A lone methionine lies among the leucines and alanines of the site we are looking at, a greasy, mostly helical surface with charged residues around its rim. It belongs to our target, a cyclic nucleotide-binding domain-containing protein, and facing it is a 63-residue helical minibinder. Everything said here about structures and binding comes from computational prediction, with nothing measured.

Here is the target: MSEPTHLNNEIRDWLMDCGLFNQLLPADFAAASGYFSISTIAQGEEIFHEGDAGSFMCIIHTGQVAVQKTTGDGQLVTIATLRSGRSFGEMAVLDGERRSASCVAASNCQLLNLGKDSLEKMLNDAPKIAAKIIRALAVSLSKRLRMADGQLLAQQV

And here is the starting binder: MREAARRLSFPPLTTPAGVRRALRILAELAGRYVMVREPEGSGLHERTLESLEAFLEAFRAAQ

Here is the predicted structure of the unmutated complex.
């Protein structure tokens, strides 16, 4: 008999602490916890590489993640640093495209992970929970688009 | 006007079919998000944001 209850309780607590899912109820977090996993990534380790086939997304519980792209002359440039509560890599789960950037642990990180296969299982087994996850991702995308508008206006000043 | 936004609807979000349809639509909008760095004047950024707002409104209505 394994001890998935301890791991599921930890995943549930981490899900409850992140702002991405602030519209879920306590019972929803318990139900969702079986579809997520946890990983610990040491500072400097690569989480995934630009151009990889992607199959999971991440949510940062603790730590910071550097988003990096290769320039036309082969140099590696950090284009963003993501902090606790932010998600990344969701496009691979949403549209199945290759990773558009590399993500590297800028500090020691604890990550929540949601695989594409796990989301598919959630859709079939717990569609109400999956709907709430999809809504949260849509809200996150909306916020990013609005932030891009603000940055553009600030540059024009 | 925003005719496309008013026609957006989902099967019940208590079903796998309804949620899968919502996921497919969000995936298409996410693809546009990758392209929102287009040159000024394309209108794609604003249309993508409007479509996403319509998605969220239809989502709320289907709960």
């Amino acid at each position: 008999m394994s001890e998935p209850t301890h791991l599921n309780n930890e995943i549930r607590d981490w899900l409850m602490d992140c702002g991405l899912f602030n519209q879920l109820l306590p019972a929803d977090f318990a139900a969702a916890s079986g579809y997520f996993s946890i990983s610990t990534i040491a500072q400097g380790e690569e989480i995934f590489h630009e151009g990889d086939a992607g199959s999971f997304m991440c949510i940062i519980h603790t730590g910071q993640v550097a988003v990096q792209k290769t320039t036309g002359d082969g140099q590696l440039v950090t284009i963003a640093t993501l902090r606790s509560g932010r998600s990344f890599g969701e496009m691979a789960v949403l549209d199945g495209e290759r990773r558009s950037a590399s993500c590297v642990a800028a500090s020691n990180c604890q990550l929540l992970n949601l695989g594409k296969d796990s989301l598919e299982k959630m859709l079939n087994d717990a569609p109400k929970i999956a709907a709430k996850i999809i809504r949260a991702l849509a809200v996150s995308l909306s916020k990013r688009l609005r932030m891009a508008d603000g940055q553009l206006l600030a540059q024009q000043v | 006007m925003r005719e496309a936004a008013r026609r957006l609807s989902f099967p019940p979000l208590t079903t796998p079919a309804g949620v899968r349809r919502a996921l497919r639509i969000l995936a298409e909008l996410a693809g546009r998000y990758v392209m929102v760095r287009e040159p000024e004047g394309s209108g794609l950024h604003e249309r993508t944001l409007e479509s996403l707002e319509a998605f969220l409104e239809a989502f709320r209505a289907a709960q």

The binder lays its second and third helices across the site. Every swap is in the binder, and residues numbered above 63 are the target's.

We begin with L23→R. This leucine, on the second helix, rests against the target's L119 and I134. The modelled interaction gets much weaker, and the binder no longer has a reliable placement. The likely trouble is a charge pushed into a hydrophobic patch.

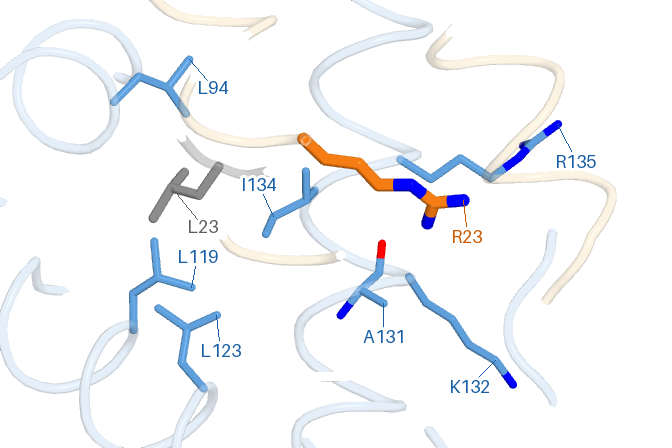
L23→R overlaid on the earlier pose near L119 and I134, with the old side chain gray, the new one orange and target residues blue. The close-ups each come from a single predicted structure, whose polar contacts are dashed; only those that persist from model to model count as bonds in the text.

Next comes V36→M, at a loop valine with no lasting target contact. The swap is predicted to be harmless, though no improvement. Methionine reaches the target's L145, but that extra touch apparently adds little, so we keep the valine.

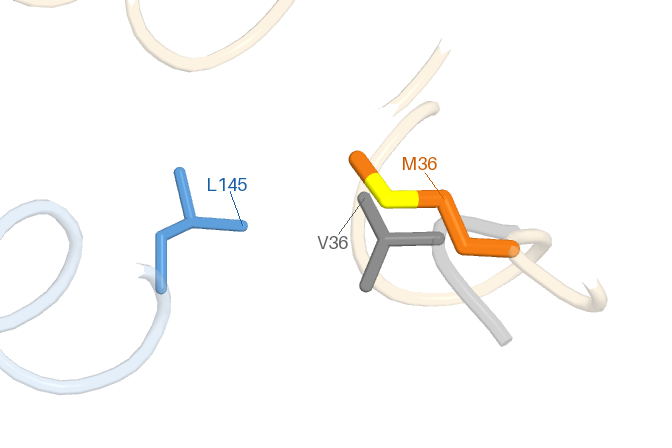
V36→M beside the target's L145.

On the third helix, L52 lies against the target's A138, L141 and S142. L52→N is predicted to be very harmful. No dependable complex emerges, probably because a polar amide gives up water here and cannot replace leucine's greasy surface.

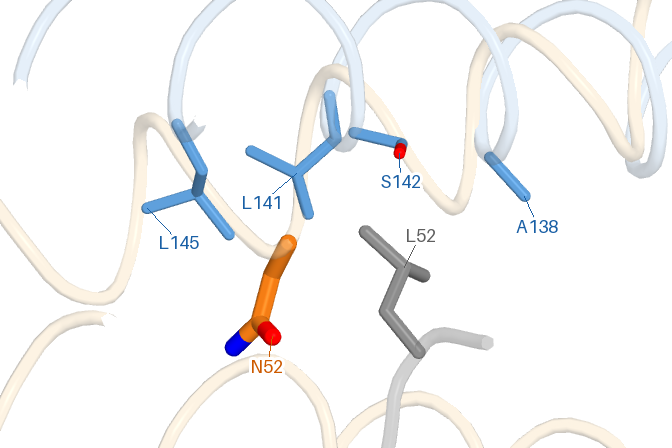
L52→N overlaid on the earlier pose near A138, L141 and S142.

Now take R37→I/L49→A/E53→H. The loop residue R37 has no regular partner, L49 leans on the target's L145, and E53 forms a salt bridge with R146. The modelled interaction gets weaker. Alanine only grazes L145, and neither I37 nor H53 holds a contact, although the binder's L23 picks up L94. Lost packing and the lost bridge are both plausible causes.

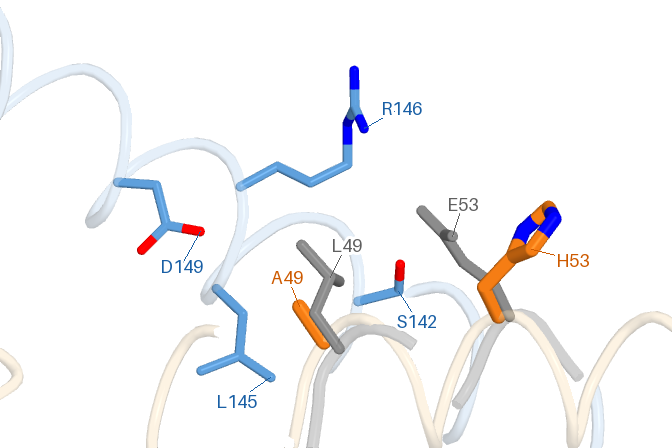
L49→A and E53→H near the target's L145 and R146.

In T15→V/A27→E/F59→N, the loop threonine just brushes the target's P127, A27 sits against L94 and D95, and F59 covers A131 and R135. Together these swaps are predicted to do great harm, leaving the binder's position uncertain. Glutamate may be repelled by D95, and asparagine may strip away hydrophobic cover, but we cannot separate them.

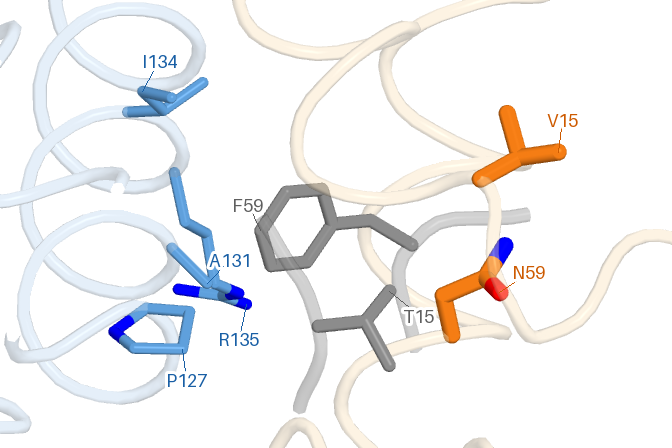
F59→N and T15→V overlaid on the earlier pose near P127, A131 and R135.

L49→V changes only the leucine that leans on the target's L145. The modelled interaction stays about the same. Valine still meets L145, so a smaller branched side chain seems sufficient. The starting binder remains the best design so far.

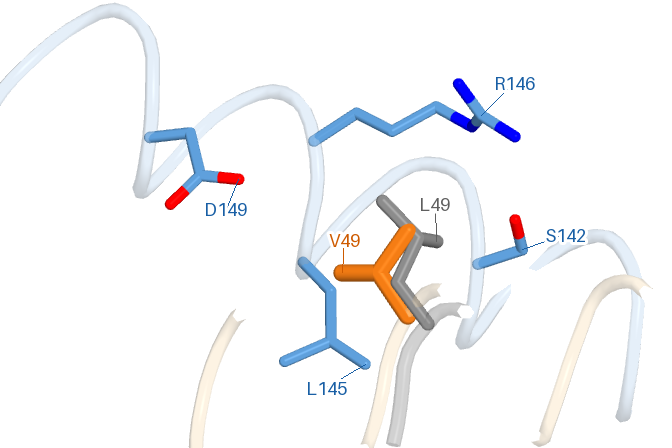
L49→V near the target's S142, L145 and R146.

At that same contact with L145, we try L49→Y. Here the modelled interaction gets far weaker, with no trustworthy arrangement of the chains. A space that accepts leucine or valine may be too tight for a ring and its hydroxyl.

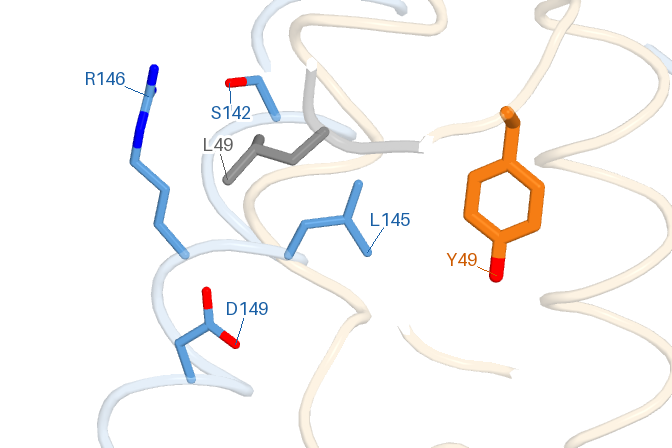
L49→Y overlaid on the earlier pose near S142, L145 and R146.

The next design is L26→M/V36→L/E53→R. L26 nestles among the target's L94, L137 and A138, V36 has no steady partner, and E53 pairs with R146. The combination is predicted to be very harmful, and no convincing binding mode appears. Setting a positive charge opposite R146 is one suspect, though the other swaps may contribute.

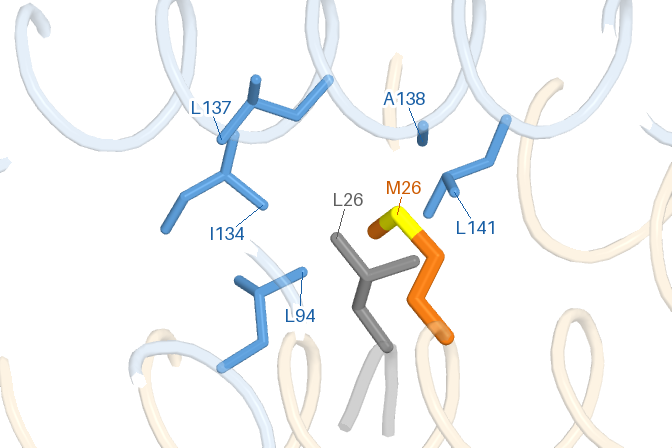
L26→M among the target's L94, L137 and A138.

E53→Y alone replaces the glutamate that bridges to the target's R146. The modelled interaction weakens sharply, and the placement becomes unreliable. Tyrosine brings bulk and no negative charge, which suggests that the ion pair matters.

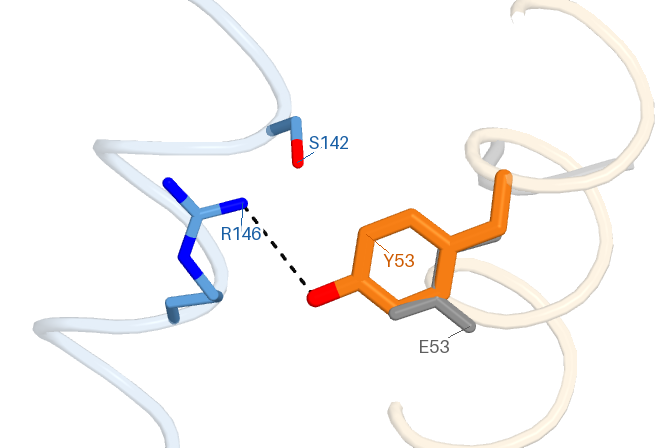
E53→Y near the target's S142 and R146.

Consider Y33→F/R37→I/E53→L. Y33 lies on the target's L141 and L145, R37 makes no lasting contact, and E53 is again the partner of R146. This design is predicted to be severely harmful, with no settled complex. Losing the glutamate could be enough, so we learn little about the tyrosine's hydroxyl.

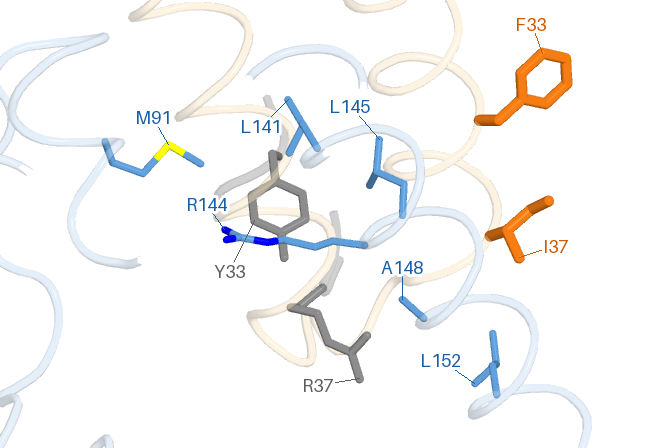
Y33→F and R37→I overlaid on the earlier pose near M91, L141 and L145.

With T15→L/V19→D/L26→I, we alter the light touch on the target's P127, the valine enclosed by L123, P127, A130 and A131, and the leucine against L94, L137 and A138. The modelled interaction gets much weaker, and the binder finds no credible seat. Aspartate in a nonpolar hollow is the likeliest cause, although it is not tested alone.

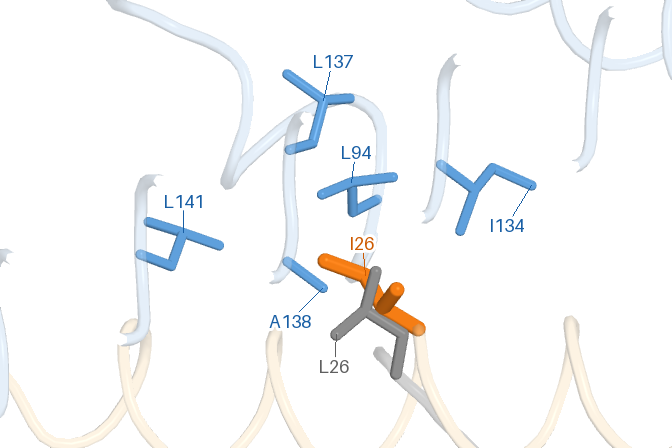
L26→I near the target's L94, L137 and A138.

P16→L replaces the proline that starts the second helix and touches the target's L123, N124 and P127. It is predicted to be very harmful, leaving the docking in doubt. Proline's compact, rigid ring may both fit this spot and shape the start of the helix.

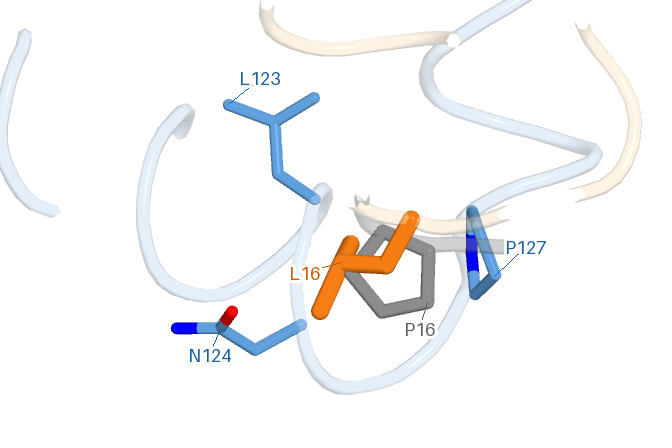
P16→L overlaid on the earlier pose near L123, N124 and P127.

F59→M changes the ring covering the target's A131 and R135. The swap is predicted to be helpful. Methionine keeps those contacts and reaches I134, while the binder's L13 gains A131 and its F55 gains I134. A flexible chain probably lets this corner settle more closely. We carry M59 forward in the new best design so far.

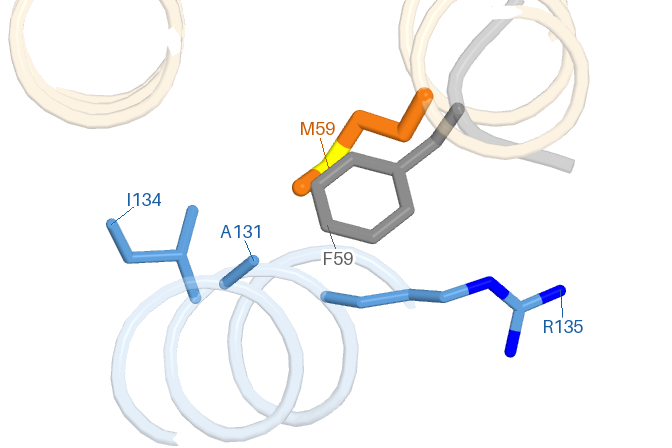
F59→M near the target's A131, I134 and R135.

On that background comes T14→S/V34→R/G41→D. The loop residue T14 touches the target's K128, V34 on the second helix skims M91, and G41 sits in a loop without a regular partner. The modelled interaction gets stronger. Serine keeps K128, D41 makes no steady contact, and R34 lies along M91 and forms a salt bridge with D95. The binder's Y33 also gains M91, while A27 loses L94. Arginine's greasy stem and charged tip offer an explanation, but the credit belongs to the group, and all three swaps stay.

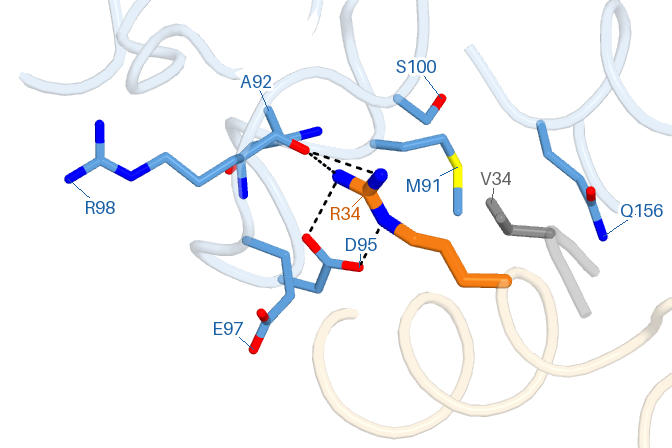
V34→R near the target's M91 and D95.

Then we have R34→A/P39→R/M59→L. R34 engages the target's M91 and D95, the loop's P39 grazes L152, and M59 meets A131, I134 and R135. The set is predicted to be harmless, with no clear gain. A34 and R39 hold no contacts, L59 keeps only R135, and Y33 loses M91. Meanwhile the binder's L26, A27 and L52 gain L137, L94 and A138 respectively, perhaps compensating. The bridge to D95 therefore looks dispensable in this setting. These swaps are not kept.

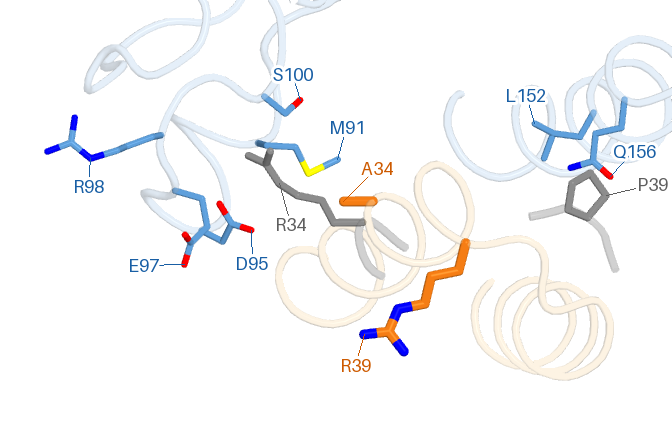
R34→A and P39→R near the target's M91, D95 and L152.

F10→L changes a loop residue with no persistent target contact. The modelled interaction is essentially unchanged. Leucine finds no partner either, as we might expect away from the interface, and the phenylalanine stays.

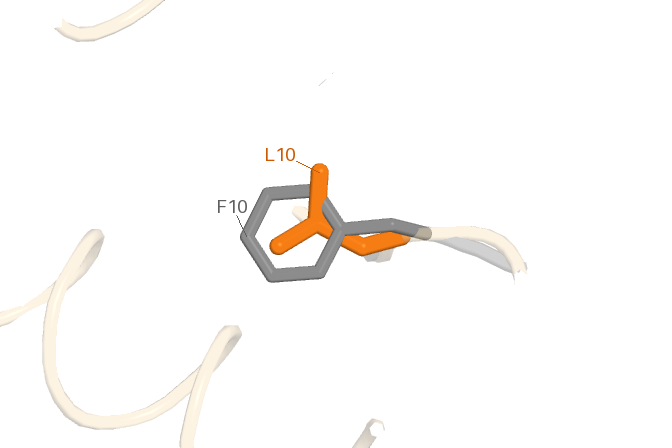
F10→L, with no target residue close enough to be drawn.

The best design overall carries T14→S/V34→R/G41→D/F59→M. Its interface is confidently modelled, and it is predicted to bind much better than the start.

Its sequence is: MREAARRLSFPPLSTPAGVRRALRILAELAGRYRMVREPEDSGLHERTLESLEAFLEAMRAAQ

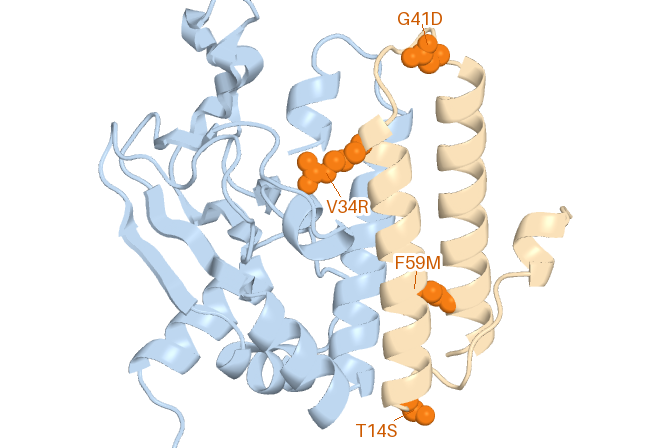
The final complex, with the target pale blue, the binder pale orange and side chains that differ from the start as orange spheres.

So what does this target want? The predictions favor a continuous hydrophobic face, with the binder's L23 against L119 and I134, L52 against L141 and S142, and V19, L26, Y33 and L56 filling out the contact. Shape matters too: they favor proline at binder position 16, leucine or valine at 49, and methionine over phenylalanine at 59.

At the rim, they favor glutamate at 53 opposite the target's R146. The binder's R20 pairs with E120 but is never varied, and R34 is a reasonable, apparently optional, partner for D95. Loop positions 10 and 36 tolerate the single hydrophobic swaps tried. What the predictions argue against is charged or polar side chains in the greasy center, a bulky ring at 49, and giving up the acid at 53.